Engineer: Which surface does this nanobody cover on its target, beta-glucosidase from Brevibacterium aurantiacum?

The target sequence, possibly a single domain, is MQVDGDEVHLPIDRYSTMGDALANPKSGPVLREQLESQSGAADELSGILPDGVPMETLLNSLPLGQMSMIAGDAFTPGMLDDTIELANSDQE

The starting nanobody is QVQLVESGGGLVQAEGSLRLSCLVSGDFSRYFSMGWYRQAPGKQREFVARIFNLGKTDYADSVRGRFTISKDNSKKTLYLQMGSLQPEDTAVYYCRLNDYETYWGQGTQVTVSS

In silico complex, binder last:
Amino acid sequence: MQVDGDEVHLPIDRYSTMGDALANPKSGPVLREQLESQSGAADELSGILPDGVPMETLLNSLPLGQMSMIAGDAFTPGMLDDTIELANSDQE
Amino acid sequence: QVQLVESGGGLVQAEGSLRLSCLVSGDFSRYFSMGWYRQAPGKQREFVARIFNLGKTDYADSVRGRFTISKDNSKKTLYLQMGSLQPEDTAVYYCRLNDYETYWGQGTQVTVSS
């Protein structure tokens, strides 16, 4: 593993969480803007939330791959693909 | 059924310009992102430019500052304005629409002569 103290080179993939994608400096702003502008996104995410689980826990524990299959318009398979591409694009 | 029709390719001299168009025959406003990819002979397809449905854009470093992606919702058309073209930009250019499903165009050839 090659990590120095000033940089983070961790890739985003389908096993990463929405929290990881939102924290990423390239994918985060795009996802945040989309979610904030999308009517009904909060309702769709609430609809998949298990009883007794805070939304923050869902966003920080469910893999993006699974999220893209169940979150409806809030997080589609295309958003997953673009999120991965965007987050990793300047890791060369 | 969605169909993508690319146009605007051709032969151009180095430092020249072209504008590629991708006309979408179906629903246009639902795609999370739209973009252009290219493939030169013997190379893997590579990302060129992407526009998100809310207007943010993303470009490959090799084209940043020279290419501009845009869309016109009323004409259901995605554009790529290519300026300062160089021979290394020679490739087949594909449009891509992305959301629940990914759709690709058939490609349009761009050839930049030295």
């Amino acid at each position: 593993m090659q990590v120095d103290g000033d940089e983070v080179h961790l890739p985003i993939d389908r096993y990463s969480t929405m929290g990881d994608a939102l924290a990423n400096p390239k994918s985060g702003p795009v996802l945040r803007e989309q979610l904030e502008s999308q009517s009904g996104a909060a309702d769709e995410l609430s609809g998949i939330l298990p009883d007794g689980v805070p939304m923050e826990t869902l966003l920080n524990s469910l893999p993006l791959g699974q999220m893209s299959m169940i979150a409806g318009d809030a997080f589609t398979p295309g958003m997953l693909d673009d999120t991965i591409e965007l987050a990793n694009s300047d890791q060369e | 059924q969605v169909q993508l029709v690319e146009s605007g390719g051709g032969l151009v001299q180095a430092e020249g310009s072209l504008r590629l168009s991708c006309l979408v025959s179906g629903d246009f406003s639902r795609y999370f992102s739209m973009g252009w990819y290219r493939q030169a002979p013997g190379k893997q397809r590579e990302f060129v430019a992407r526009i998100f449905n809310l207007g943010k854009t993303d470009y490959a470093d090799s084209v940043r500052g020279r290419f501009t992606i845009s869309k016109d919702n009323s004409k259901k058309t995605l554009y790529l304005q290519m300026g300062s073209l160089q021979p290394e930009d020679t490739a087949v250019y594909y449009c891509r629409l992305n959301d629940y499903e990914t759709y690709w165009g058939q490609g349009t050839q761009v050839t930049v002569s030295s």

Analyst: It covers two helical stretches and nearby loops. Target V30, M79 and L86 offer nonpolar surface, amid acidic E33, D73, D82 and E85. Numbering is sequential along each chain, not an antibody scheme. All structures and binding effects here are computed, not measured.

Engineer: The first step is K56I, in the binder's CDR2. What does the lysine do?

Analyst: It lies against target V30 and forms a salt bridge with E33. The replacement is predicted to bind far better and becomes the baseline. Isoleucine touches target V30 and L86, and the binder shifts, losing some polar links, including two to E85. Covering nonpolar surface probably outweighs those bonds.

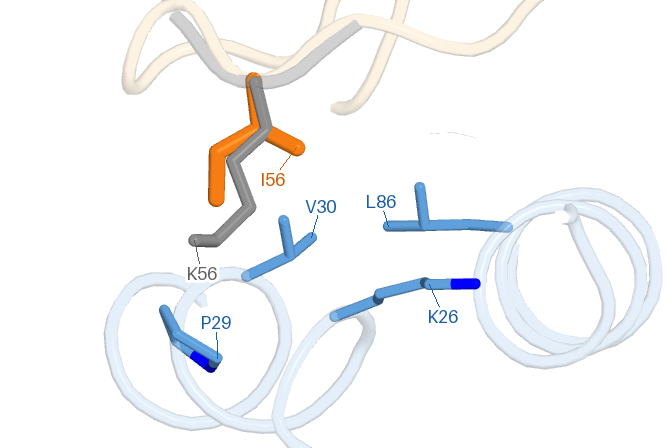
K56I near target V30 and L86, with the old side chain gray, the new one orange and target residues blue. Only one of the repeated predictions is pictured each time, with dashes for its possible hydrogen bonds; the text counts only contacts that most of the models share.

Engineer: What about F32D, in CDR1?

Analyst: Phenylalanine rests on target V30, Q34 and M79. This step ranks far lower, with no reliable binding arrangement. Aspartate likely leaves that patch uncovered and brings negative charge to an acidic surface.

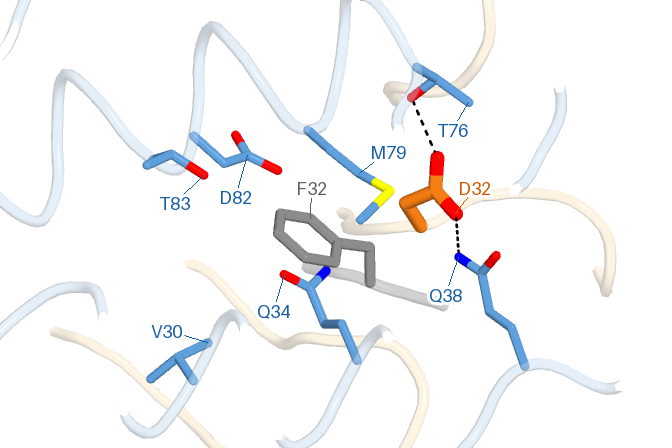
F32D with target V30, Q34 and M79.

Engineer: Suppose F32Y keeps a ring there, together with L54I in CDR2?

Analyst: Besides F32's contacts, this affects L54's with target P29 and E33. The pair comes out behind in the prediction. The binder shifts: tyrosine retains only target M79, isoleucine meets E33 and Q34, and binder F52 and D58 leave target L86. Poorer nonpolar coverage may be responsible, but either replacement could cause it.

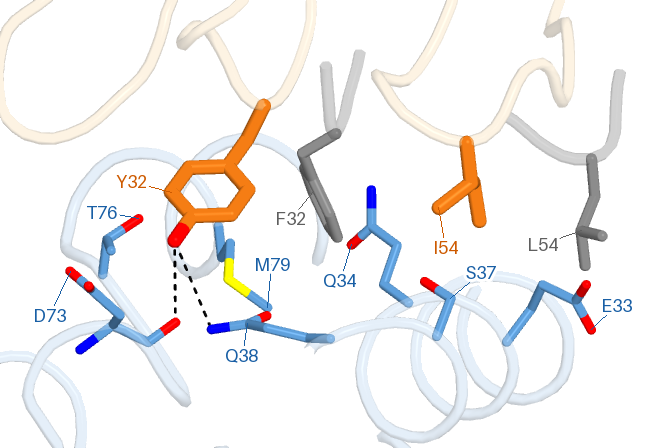
F32Y and L54I with target E33, Q34 and M79.

Engineer: And F32Y with Y100N, in CDR3?

Analyst: F32 covers the same patch, while Y100 hydrogen-bonds to target Q38 and leans on D73. The calculation strongly disfavors this step and finds no dependable placement. An added hydroxyl at 32 or shorter reach at 100 could matter.

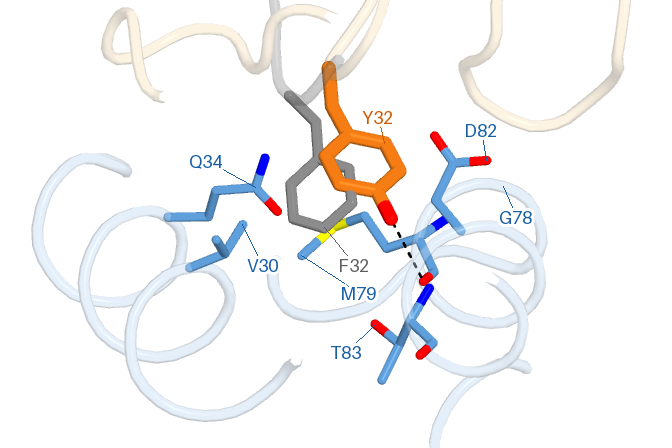
F32Y with target V30, Q34 and M79.

Engineer: How does I56L fare?

Analyst: Isoleucine spans target V30 and L86. Leucine is expected to reduce affinity greatly, and the binder's position becomes uncertain. The two are equally large and similarly nonpolar, so isoleucine's branch close to the backbone may matter.

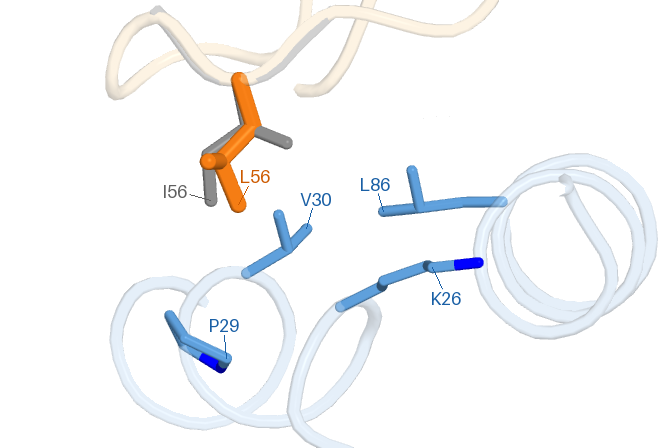
I56L overlaid on the baseline, near target V30 and L86.

Engineer: What happens with R96Y and D99T, both in CDR3?

Analyst: R96 forms a salt bridge with target D82, whereas D99 only grazes T76 and M79. Together the replacements rank much lower, without a credible complex. Losing the charge pair is a plausible cause, though threonine may contribute.

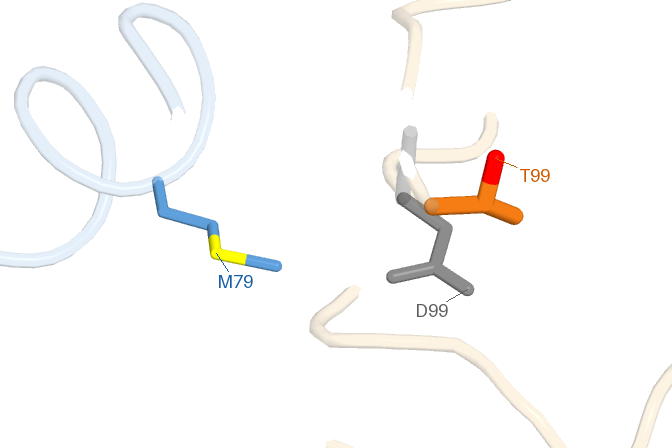
D99T beside target M79.

Engineer: Take N53Y in CDR2, with Y100R.

Analyst: N53 hardly reaches target E33, and Y100 contacts Q38 and D73. This step is predicted to bind better, and both replacements enter the baseline. Tyrosine settles against target E33, arginine forms a salt bridge with D73, and binder R30 gains a hydrogen bond to target Q34. Added surface and complementary charge could both help, and their shares are unknown.

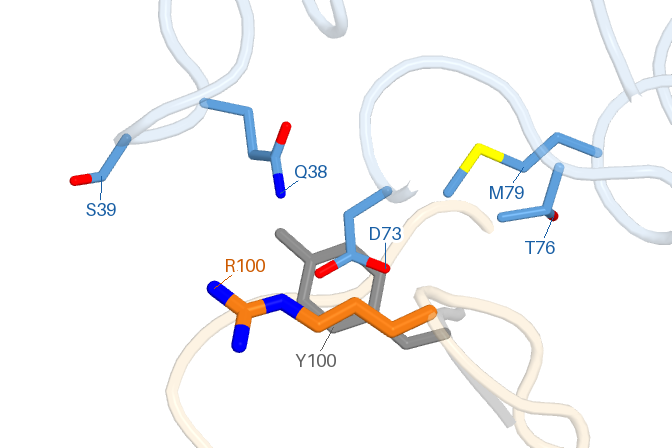
Y100R with target Q38, D73 and T76.

Engineer: What does Y59T do, in CDR2?

Analyst: Tyrosine just brushes target Q91. The design ranks about level, so the baseline stays. Threonine's backbone hydrogen-bonds to that glutamine, but this peripheral contact seems to count for little.

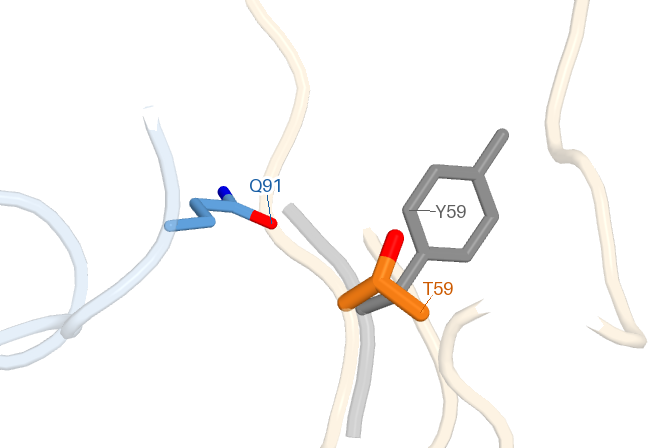
Y59T beside target Q91.

Engineer: Consider R50H with L54P, both in CDR2.

Analyst: R50 lies against target D82 and E85, forming salt bridges with both, and L54 touches E33. The pair falls far behind in the prediction, with no trustworthy arrangement. Histidine is shorter and mostly neutral, while proline restricts the backbone, so either could disrupt the fit.

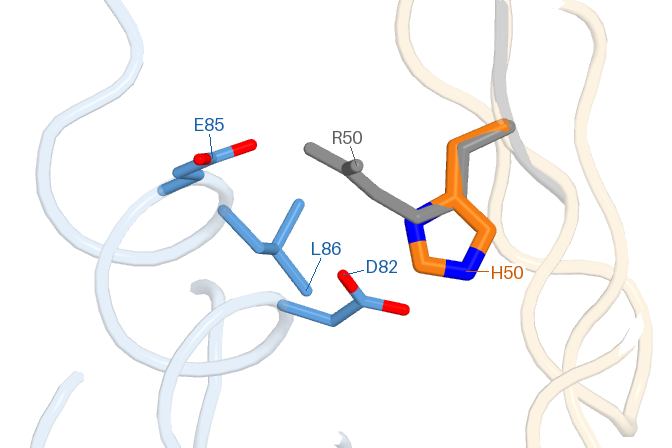
R50H overlaid on the baseline, near target D82, E85 and L86.

Engineer: How about F32W with T57P?

Analyst: F32 now nestles among target V30, L31, Q34 and M79, and T57, in CDR2, skims Q91. The step is heavily disfavored by the calculation, which cannot place the binder with confidence. Tryptophan may be too bulky, or proline may distort the loop beside binder I56.

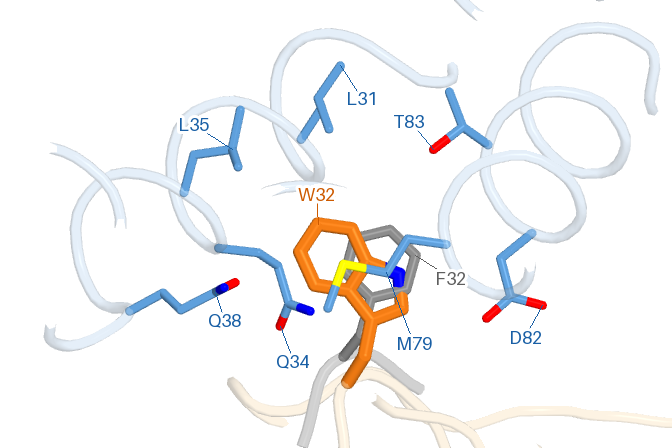
F32W with target L31, Q34 and M79.

Engineer: And F52K with I56F?

Analyst: Both CDR2 residues touch target V30 and L86, and F52 also meets D82. This variant is predicted to bind much worse, and its placement is unresolved. Lysine would put charge on nonpolar surface, and a ring at 56 might crowd it.

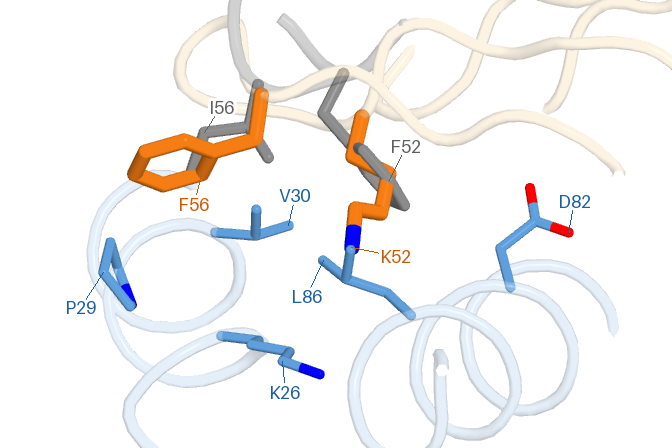
F52K and I56F overlaid on the baseline, near target V30, D82 and L86.

Engineer: What comes of F32Y with D99S?

Analyst: F32 has its four target neighbors, and D99 lightly touches target T76 and M79. The result ranks far lower. Tyrosine loses target L31 but meets D82 and hydrogen-bonds to T83, while serine stays as marginal as aspartate. These contacts do not readily explain so large a drop.

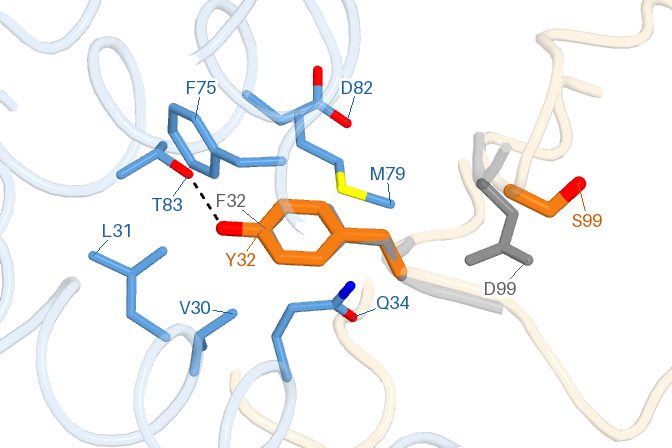
F32Y and D99S with target L31, M79, D82 and T83.

Engineer: Now pair Y59T with D99G.

Analyst: Both old residues are on the fringe, Y59 by target Q91 and D99 by T76 and M79. The pair is expected to enhance affinity and is carried into the baseline. Threonine makes no lasting contact and glycine scarcely any, but binder Y53 gains packing and a hydrogen bond with target Q34, as binder R30 loses its bond there. Since Y59T alone changes little, glycine is the likelier contributor, perhaps by freeing the loop. Charge removal is an incomplete explanation, because the variants carrying serine or threonine there rank lower, albeit with other replacements.

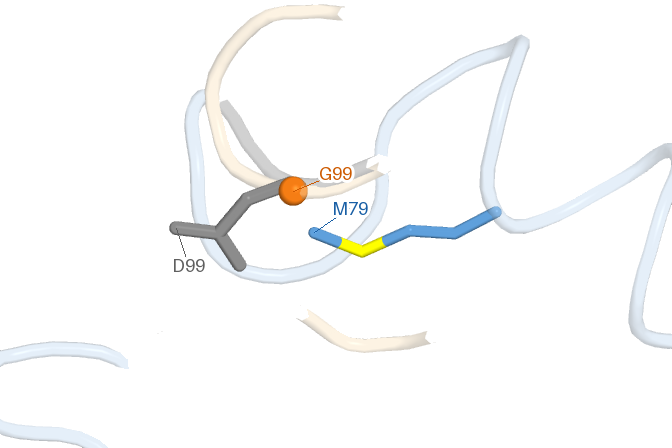
D99G beside target M79.

Engineer: What about F32D with Y53E?

Analyst: F32 occupies its usual patch, and Y53 lies along target E33, Q34 and Q38. The step comes out far behind in the prediction. The binder shifts, aspartate touches target M79 and hydrogen-bonds to T76, and glutamate finds no stable partner. F32D is already strongly disfavored alone, and another acid near target E33 probably adds repulsion.

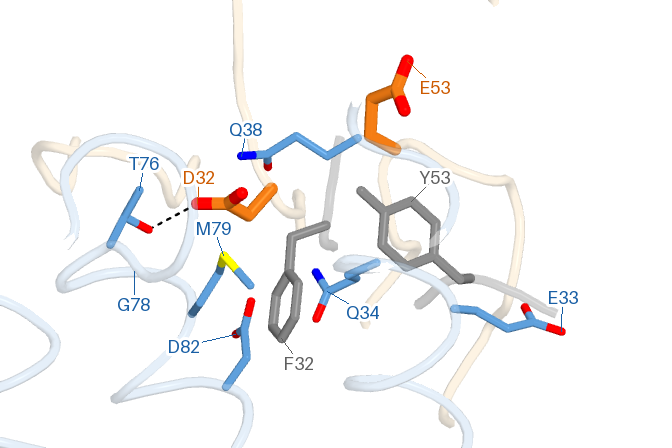
F32D and Y53E with target E33, Q34, T76 and M79.

Engineer: How do R30L, in CDR1, and F52R compare?

Analyst: R30 has no persistent contact, while F52 covers target V30, D82 and L86. They are expected to reduce affinity sharply, and no convincing complex emerges. As with lysine, losing the ring at 52 is the likelier cause, though neither replacement is tested alone.

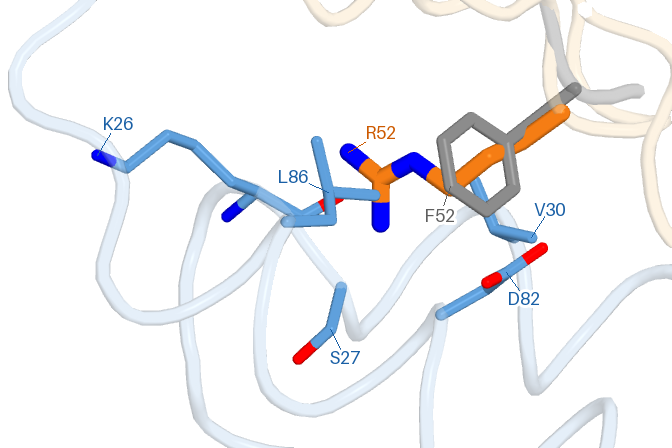
F52R overlaid on the baseline, near target V30, D82 and L86.

Engineer: And S33R, in CDR1, with R100N?

Analyst: S33 hydrogen-bonds to target D82, and R100 pairs with D73. The calculation disfavors this step by a wide margin, leaving the binding geometry uncertain. Arginine may not fit where serine sits, and asparagine cannot form a salt bridge.

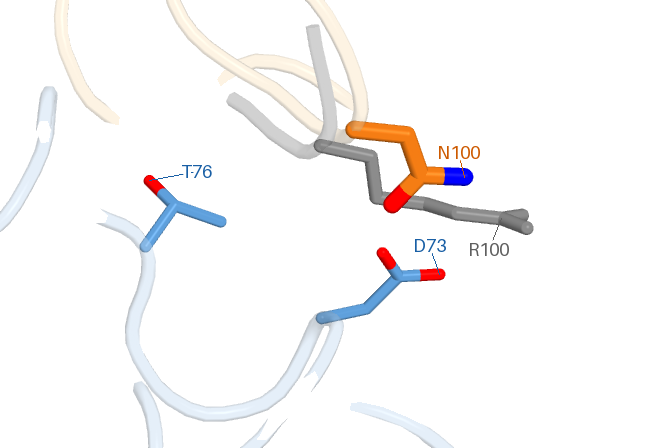
R100N overlaid on the baseline, near target D73 and T76.

Engineer: Which design is best overall?

Analyst: The one carrying N53Y, K56I, Y59T, D99G and Y100R. It is predicted to bind far better than the start, with a confidently modelled interface.

Its sequence is QVQLVESGGGLVQAEGSLRLSCLVSGDFSRYFSMGWYRQAPGKQREFVARIFYLGITDTADSVRGRFTISKDNSKKTLYLQMGSLQPEDTAVYYCRLNGRETYWGQGTQVTVSS

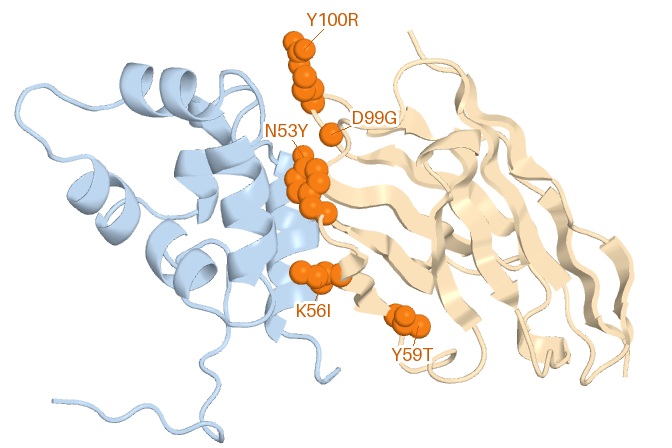
The final complex, with the target pale blue, the binder pale orange and side chains that differ from the start as orange spheres.

Engineer: So what does this target want from a binder?

Analyst: The predictions favor closely fitted nonpolar side chains: binder F32 against target V30, L31 and M79, and binder F52 and I56 over target V30 and L86. They also favor complementary polar groups at the acids: binder R50 for target D82 and E85, binder R96, S33 and N98 for target D82, and binder R100 for target D73. A tyrosine at binder 53 along target E33 and Q34 and a glycine at 99 belong to the favored design, though neither is tested alone.

The clearest things to avoid are aspartate at binder 32 and leucine at 56. Evidence from paired replacements also argues against larger rings at 32, positive charge at 52, prolines in CDR2 and giving up the arginines that meet the target's acids.